# Side-chain replacements in a minibinder against molybdopterin oxidoreductase

The target is molybdopterin oxidoreductase from the Terrabacteria group.

Target sequence: MGEGTPVLLQTIVEFEGKGFFNPQMLDLRYVVPANRTTGMLYFRAGSTISSLVNVSILRNGQVLRYFPVAADSAIHVSLAIVEEHPAGTVLDVCVAGEGSGLLILDLGYLEV

Starting binder sequence: SEEEKEKFVEAYLKLQVKVQAFINNSKNPKLVRRAARLKDEALQLMLKMPNLTEEDMEEIQKIMDEEEEVLNQ

Structure prediction before any mutation:
Amino acid sequence: MGEGTPVLLQTIVEFEGKGFFNPQMLDLRYVVPANRTTGMLYFRAGSTISSLVNVSILRNGQVLRYFPVAADSAIHVSLAIVEEHPAGTVLDVCVAGEGSGLLILDLGYLEV
Amino acid sequence: SEEEKEKFVEAYLKLQVKVQAFINNSKNPKLVRRAARLKDEALQLMLKMPNLTEEDMEEIQKIMDEEEEVLNQ
């Protein structure tokens, strides 16, 4: 498995929160290419928002994971169990919360 | 009520931030594995949102209490 291709999804988001039950989809869609499988390796975020935000990873439109980010903080999560997503899987990112500010996201994937 | 559900979800999320920080920083692998398992168990139930029942919230709260116990060791 040393032949994987890294896929990095990185962005800075100007976020205006509308509450935890009103997530907003980001323009960070990734579709697993034909003849490949992909696993998420890590989640990193930095937030200038003065309250907690919840970042959601959606798999084919259904929430797969939550990554809450504390106010005015940064977080790094290394995923110990890597679920493989088959070719054609759609991975999306949503953010929910009450506050407003900047959110820096760095999502690491490995295509094999 | 919807207000109670929103407060419950916020409390859950705030705790998961602390649990993740514990997982990242603890040098006790046994506690790290337990914290990671509890975090996943709570997540699986929370995925029923917004359709959480009172029973779901009670079960999630039990897991959160166990998470708190781990964090206090």
């Amino acid at each position: 498995m040393g032949e994987g291709t890294p896929v990095l999804l990185q962005t800075i988001v100007e976020f205006e929160g509308k509450g935890f039950f009103n997530p907003q989809m980001l323009d960070l869609r990734y579709v697993v290419p034909a003849n490949r499988t992909t696993g998420m390796l890590y989640f990193r975020a930095g937030s200038t928002i003065s309250s907690l935000v919840n970042v959601s990873i959606l798999r084919n439109g259904q929430v797969l994971r939550y990554f809450p980010v504390a106010a005015d903080s940064a977080i790094h999560v290394s995923l110990a169990i890597v679920e493989e997503h088959p070719a054609g899987t759609v991975l999306d990112v949503c953010v929910a919360g009450e506050g407003s500010g900047l959110l820096i996201l760095d999502l690491g994937y490995l295509e094999v | 009520s919807e207000e109670e559900k929103e407060k419950f979800v916020e409390a859950y999320l705030k705790l998961q931030v602390k649990v993740q920080a514990f997982i990242n920083n603890s040098k006790n692998p046994k506690l790290v594995r337990r914290a990671a398992r509890l975090k996943d168990e709570a997540l699986q139930l929370m995925l029923k949102m917004p359709n959480l029942t009172e029973e779901d919230m009670e079960e999630i709260q039990k897991i959160m209490d166990e998470e708190e116990e781990v964090l206090n060791q």

All structures and effects on binding described here come from computation, not from experiment.

## The Phe21 loop and the neighboring strands

Trial 1 makes the replacement Lys5Arg in binder helix 1, where the lysine rests against target Phe21. Lys5Arg has essentially no effect on predicted binding and is not kept. Arginine makes no consistent target contact, while binder Leu47 gains one with target Leu64, so the two changes may offset each other.

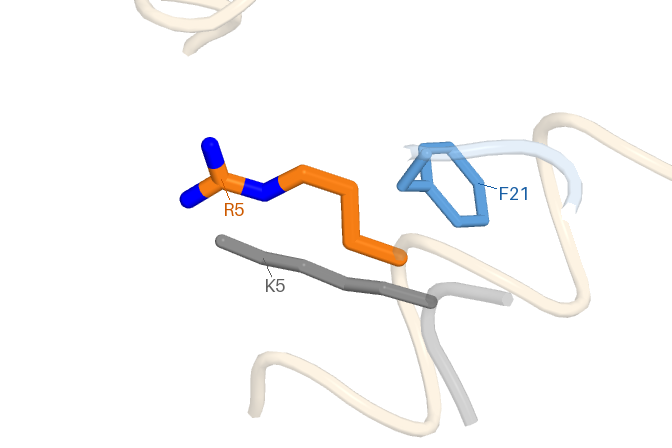
Lys5Arg beside target Phe21, with the old side chain in gray, the new one in orange and the target in blue. The close-ups each come from a single predicted structure, whose polar contacts are dashed; the text follows the consensus of the predictions, so the two can differ.

Trial 2 introduces Asn24Gln/Pro50Gln. Binder Asn24, in helix 1, hydrogen-bonds to the backbone of target His76, and binder Pro50, in a loop, has no lasting contact. With both replacements in place, the binder is predicted to bind more tightly, and this becomes the best design so far. Gln24 keeps the hydrogen bond, and Gln50 reaches target Phe21. Hydrogen bonds also appear between binder Glu6 and the target Phe20 backbone, and between the binder Met46 backbone and target Tyr66. These additions plausibly explain the gain, although neither replacement can be credited alone.

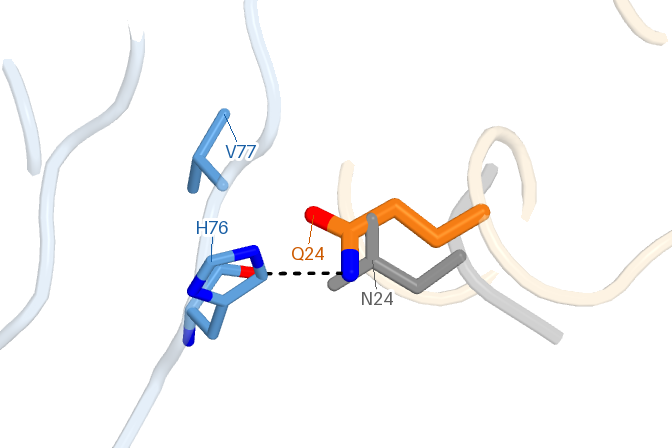
Asn24Gln with target His76 and Val77.

Trial 3 tests Gln16Phe in helix 1, where the glutamine only grazes target Pro68. All told, the variant is expected to bind more weakly and is set aside. Its position on the target is uncertain, so new contacts cannot be assigned. A rigid aromatic ring may be too bulky here.

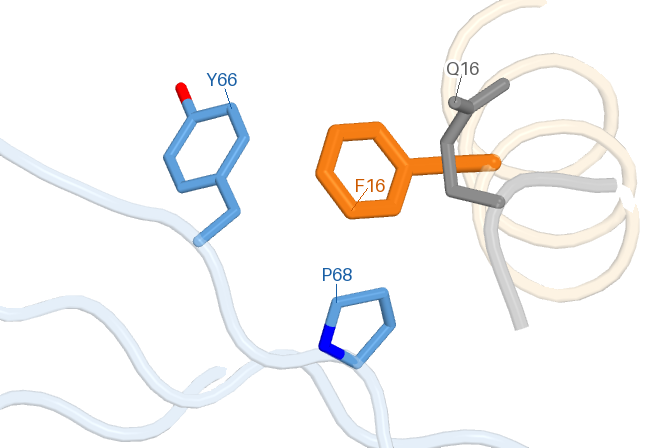
Gln16Phe with target Tyr66 and Pro68.

Trial 4, Lys5Gln, changes the binder lysine that lies against target Phe21. The predicted verdict is unfavorable, and Lys5 stays. No reliable bound structure emerges. Since arginine is tolerated in the starting design, positive charge or side-chain length may matter more than the Phe21 contact itself.

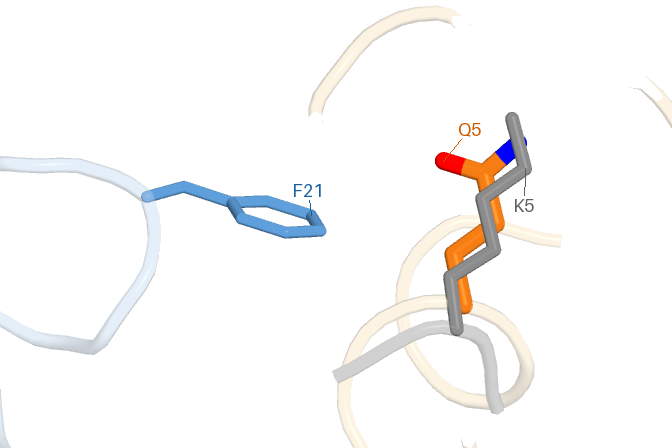
Lys5Gln with target Phe21.

Trial 5 makes Gln50His at the binder loop residue that touches target Phe21. Gln50His weakens predicted binding and is dropped. The variant cannot be placed with confidence, but the histidine ring may adapt to this spot less easily than a flexible glutamine.

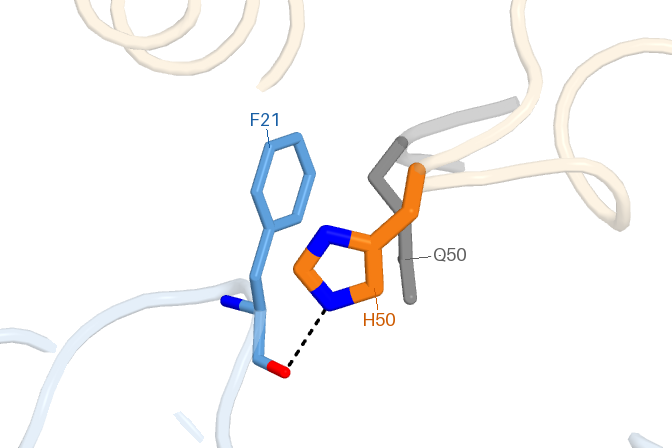
Gln50His with target Phe21.

Trial 6, Glu2Asp, shortens a side chain near the start of helix 1 that also contacts target Phe21. With aspartate in place, the modelled binder holds the target about as before, and Glu2 is retained. Asp2 only brushes the ring, and the hydrogen bond between the binder Met46 backbone and target Tyr66 is lost. Neither interaction appears decisive in this setting.

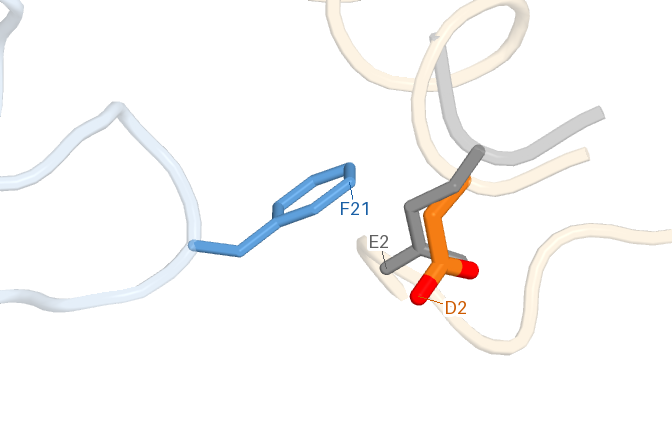
Glu2Asp with target Phe21.

## The surface around Phe20, Tyr66 and Pro68

Trial 7 introduces Glu6Arg/Gln20Val in helix 1. Binder Glu6 hydrogen-bonds to the target Phe20 backbone, contacts target Phe20 and Phe21, and lies near the like-charged target Glu98. Binder Gln20 rests on target Val77. Overall, the variant is predicted to bind far more weakly and is discarded. Its bound arrangement is unresolved. Arginine could relieve repulsion from Glu98, but losing a hydrogen-bond acceptor, shortening position 20, or both may cost much more.

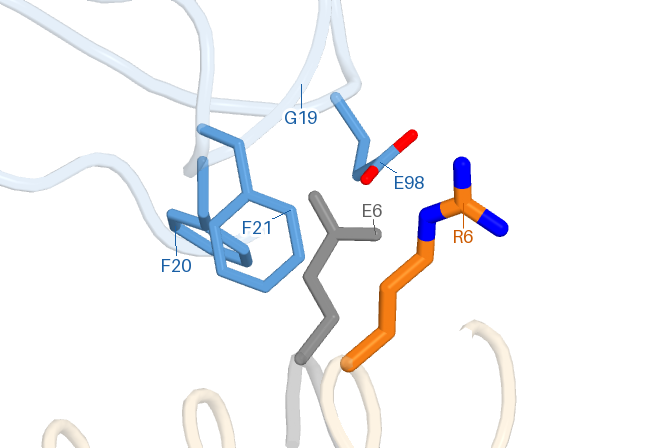
Glu6Arg with target Gly19, Phe20, Phe21 and Glu98.

Trial 8 tests Leu13Thr in helix 1, where the leucine nestles among target Phe20, Leu52, Asn54 and Pro68. For Leu13Thr, the computed verdict is strongly unfavorable, and the leucine stays. There is no dependable model of the new contacts. Threonine is shorter and more polar, and probably leaves this largely nonpolar patch poorly filled.

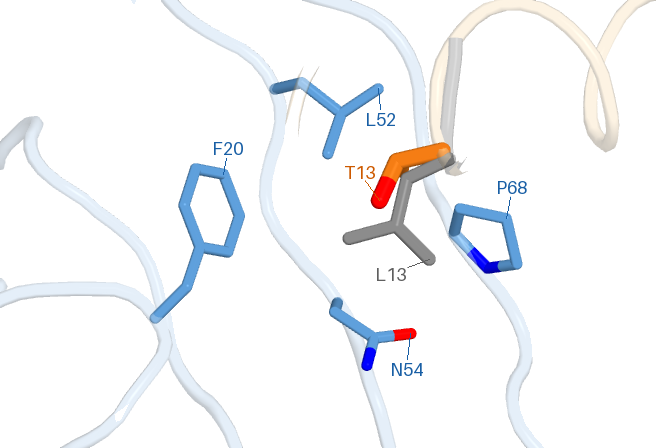
Leu13Thr laid onto the earlier design's pose, with target Phe20, Leu52, Asn54 and Pro68.

Trial 9 combines Lys5Gln/Leu43Tyr. Binder Lys5 touches target Phe21, and binder Leu43, in helix 2, lies against target Tyr66. The pair greatly weakens predicted binding and is not carried forward. The binder has no well-defined placement. Lys5Gln alone causes a smaller loss, which suggests that tyrosine adds a penalty, perhaps by crowding the target strand.

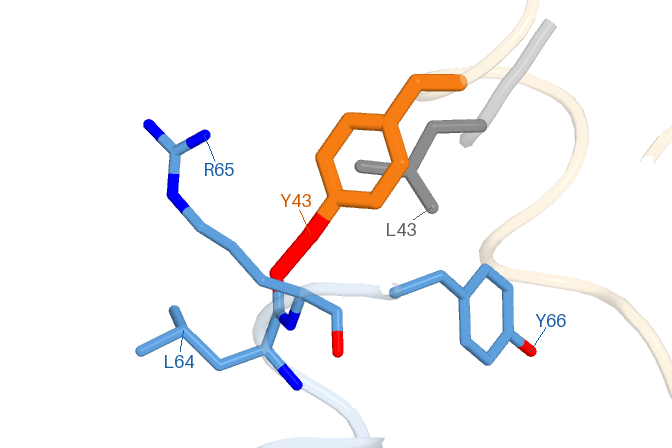
Leu43Tyr with target Leu64, Arg65 and Tyr66.

Trial 10, Val17Lys, changes a helix 1 residue that sits on target Pro68. Once lysine is introduced, the binder is expected to bind far more loosely, so Val17 remains. The resulting complex is uncertain. A long, charged side chain is probably costly to bury where a small nonpolar one meets the proline ring.

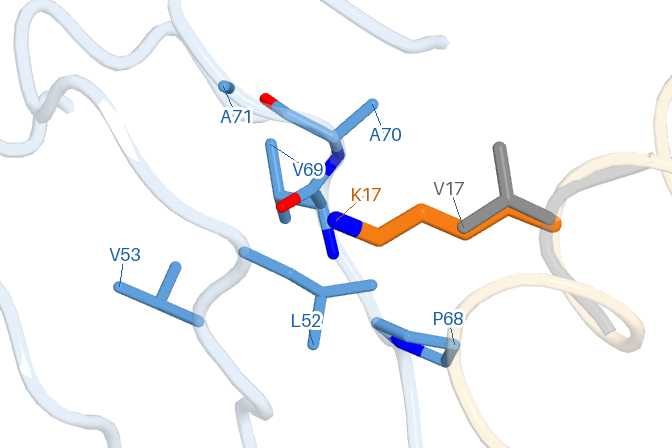
Val17Lys laid onto the earlier design's pose, with target Leu52, Val53, Pro68, Val69, Ala70 and Ala71.

Trial 11 makes Glu6Asp, keeping the charge of the binder residue that hydrogen-bonds to the target Phe20 backbone and touches both loop phenylalanines. On balance, the variant is predicted to bind more weakly and is set aside. Its contacts cannot be read reliably. Aspartate is one methylene shorter, so glutamate's reach probably matters for the hydrogen bond, the packing or both.

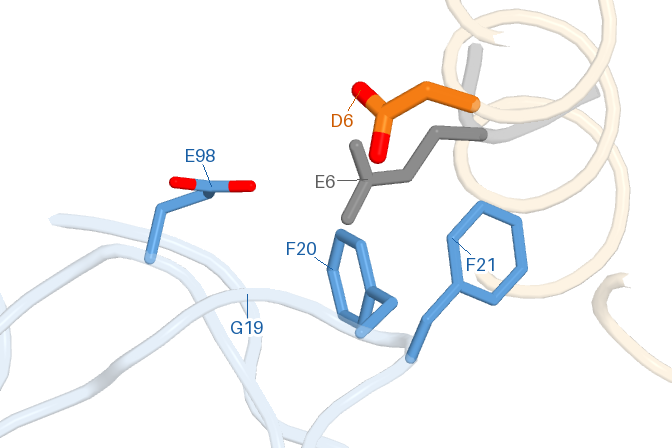
Glu6Asp with target Gly19, Phe20, Phe21 and Glu98.

Trial 12, Leu13Val, puts a different nonpolar residue where the binder leucine meets target Phe20, Leu52, Asn54 and Pro68. The predicted verdict is strongly unfavorable, and the replacement is dropped. No trustworthy binding mode is found. Nonpolar character alone seems insufficient: like threonine, valine is short and branched near the backbone, which limits reach and suits a helix less well.

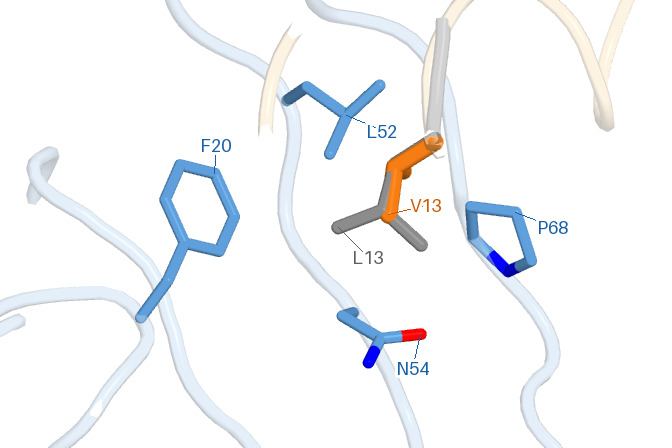
Leu13Val laid onto the earlier design's pose, with target Phe20, Leu52, Asn54 and Pro68.

Trial 13 introduces Glu6Lys/Leu13Gln, changing both the binder's hydrogen-bond partner for the target Phe20 backbone and its leucine beside target Leu52 and Pro68. The pair weakens computed binding and is not kept. The bound geometry is doubtful. Lysine cannot accept the hydrogen bond and glutamine brings polarity to a mostly nonpolar patch, so either could contribute. The contacts do not explain why the loss is smaller than with Leu13Thr or Leu13Val.

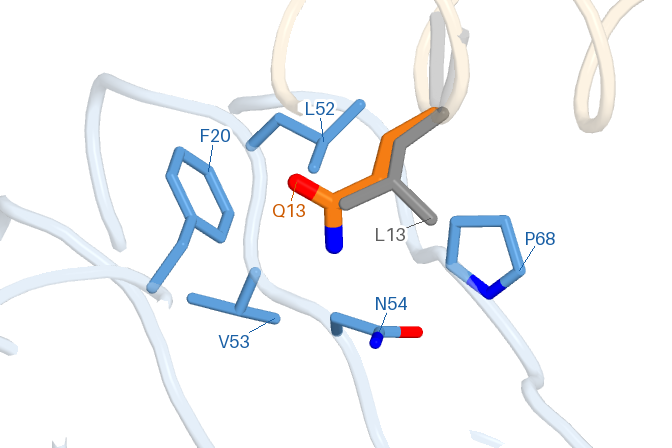
Leu13Gln laid onto the earlier design's pose, with target Phe20, Leu52, Val53, Asn54 and Pro68.

Trial 14, Gln50Gly, removes the binder loop side chain that contacts target Phe21. With glycine in place, the binder is predicted to bind more loosely, and Gln50 stays. The variant settles into no clear position. Loss of the contact and a more flexible loop are both plausible causes.

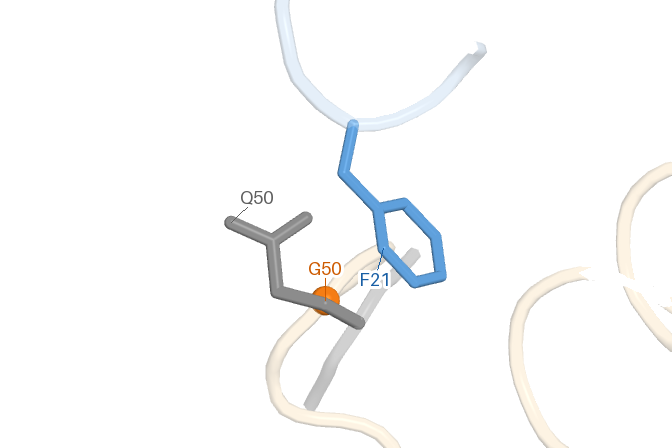
Gln50Gly with target Phe21.

## The strand from Val63 to Pro68

Trial 15 makes Met46Ala in helix 2. The binder methionine lies against target Tyr66 and hydrogen-bonds to it through its own backbone. All told, the Met46Ala variant is predicted to bind more strongly and becomes the best design so far. Alanine keeps the hydrogen bond and gives up the side-chain contact. No added contact explains the gain, but a small, helix-favoring residue may let helix 2 sit more comfortably beside the tyrosine.

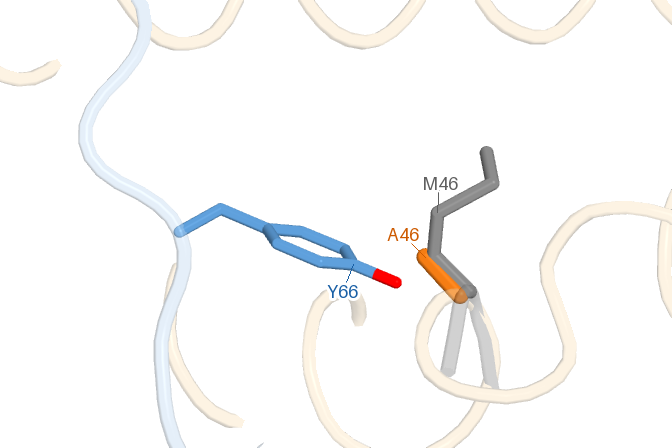
Met46Ala with target Tyr66.

Trial 16 tests Leu13Lys at the binder position surrounded by target Phe20, Leu52, Asn54 and Pro68. Here the computed verdict is strongly unfavorable, and Leu13 is retained. The complex cannot be modelled with confidence. Lysine has ample length, but it lacks leucine's branched shape and would probably bury an unpaired charge.

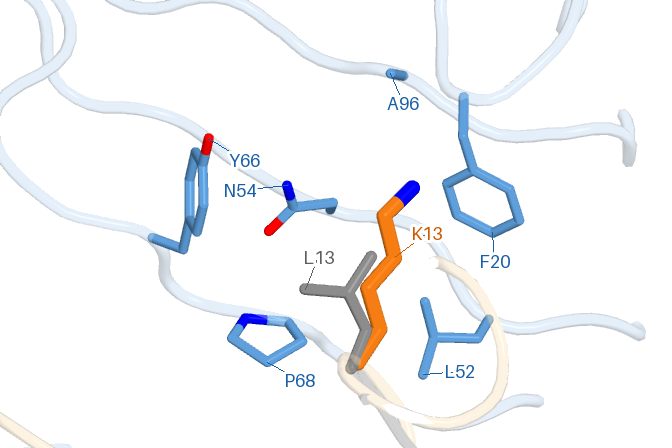
Leu13Lys laid onto the earlier design's pose, with target Phe20, Leu52, Asn54, Tyr66, Pro68 and Ala96.

Trial 17, Leu13Tyr, presents an aromatic ring to the same target patch. Leu13Tyr greatly weakens predicted binding and is discarded. Tyrosine nevertheless keeps all of leucine's partners, reaches target Tyr66 and hydrogen-bonds to target Asn54, so the contacts do not account for the loss. The larger ring may strain the fit, or its hydroxyl may be costly to remove from water.

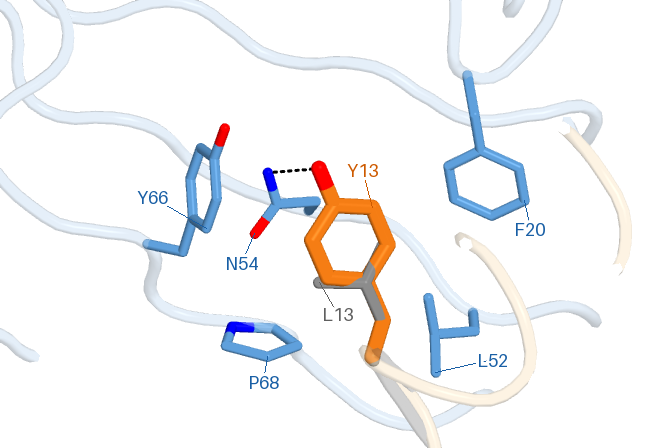
Leu13Tyr with target Phe20, Leu52, Asn54, Tyr66 and Pro68.

Trial 18 makes Leu43Glu in helix 2, where the leucine touches target Tyr66. Once glutamate is introduced, the binder is predicted to bind far more tightly, giving a new best design so far. Glu43 lies along target Arg65 and hydrogen-bonds to the target Tyr66 backbone. The gain probably comes from giving that backbone a polar partner, which leucine cannot do. The arginine's positive charge may also favor an acidic neighbor.

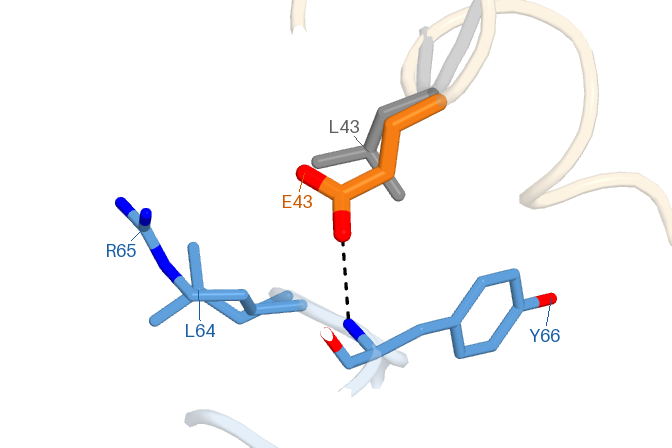
Leu43Glu with target Leu64, Arg65 and Tyr66.

Trial 19 introduces Ala46Ser/Leu47Val in helix 2. The binder Ala46 backbone hydrogen-bonds to target Tyr66, and binder Leu47 contacts target Val63 and Tyr66. Taken together, the replacements are expected to make binding far weaker, and neither is kept. The variant's placement is unreliable. Both new residues favor a helix less, and valine may fall short of leucine's partners, but their effects cannot be separated.

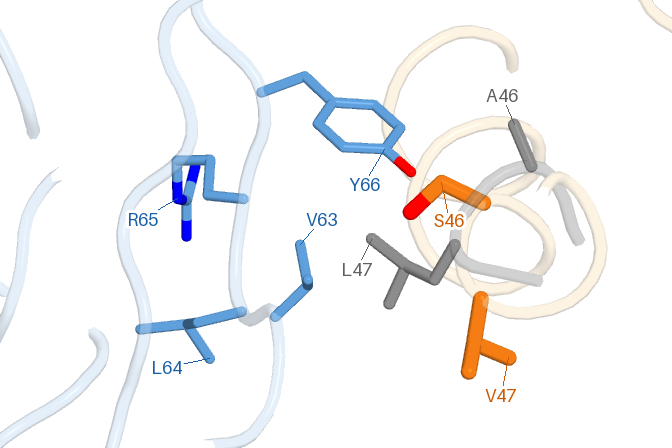
Ala46Ser/Leu47Val laid onto the earlier design's pose, with target Val63, Leu64, Arg65 and Tyr66.

## The whole interface

The best design overall carries Asn24Gln/Leu43Glu/Met46Ala/Pro50Gln. It is predicted to bind far more strongly than the starting design, and its interface is modelled with confidence.

Final binder sequence: SEEEKEKFVEAYLKLQVKVQAFIQNSKNPKLVRRAARLKDEAEQLALKMQNLTEEDMEEIQKIMDEEEEVLNQ

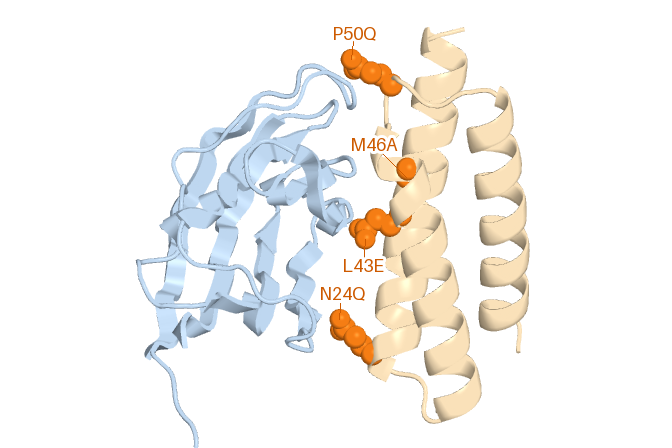
The final complex, with the target in pale blue, the binder in pale orange and the side chains that differ from the start as orange spheres.

The predictions favor a closely fitted nonpolar center on helix 1, with binder Leu13 among target Phe20, Leu52, Asn54 and Pro68, and binder Val17 on Pro68. Shorter, polar, charged and aromatic residues at position 13 all appear in poorer variants, as does lysine at position 17.

Along the target strand bearing Arg65 and Tyr66, they favor glutamate at binder position 43 to hydrogen-bond to the backbone, and a small alanine at position 46. Binder Leu47 is best left against target Val63 and Tyr66, although it is varied only together with position 46.

Around target Phe20 and Phe21, they favor a full-length glutamate at binder position 6 despite nearby target Glu98, a long basic residue at position 5, and glutamine over histidine or glycine at position 50. Binder position 2 accepts either acidic residue. Binder Gln20 and Gln24 extend the interface to target Val77 and the His76 backbone, though neither is tested alone. Overall, the predictions argue against shortening side chains that need their reach, placing charge in the nonpolar center, or adding bulk merely to gain contacts.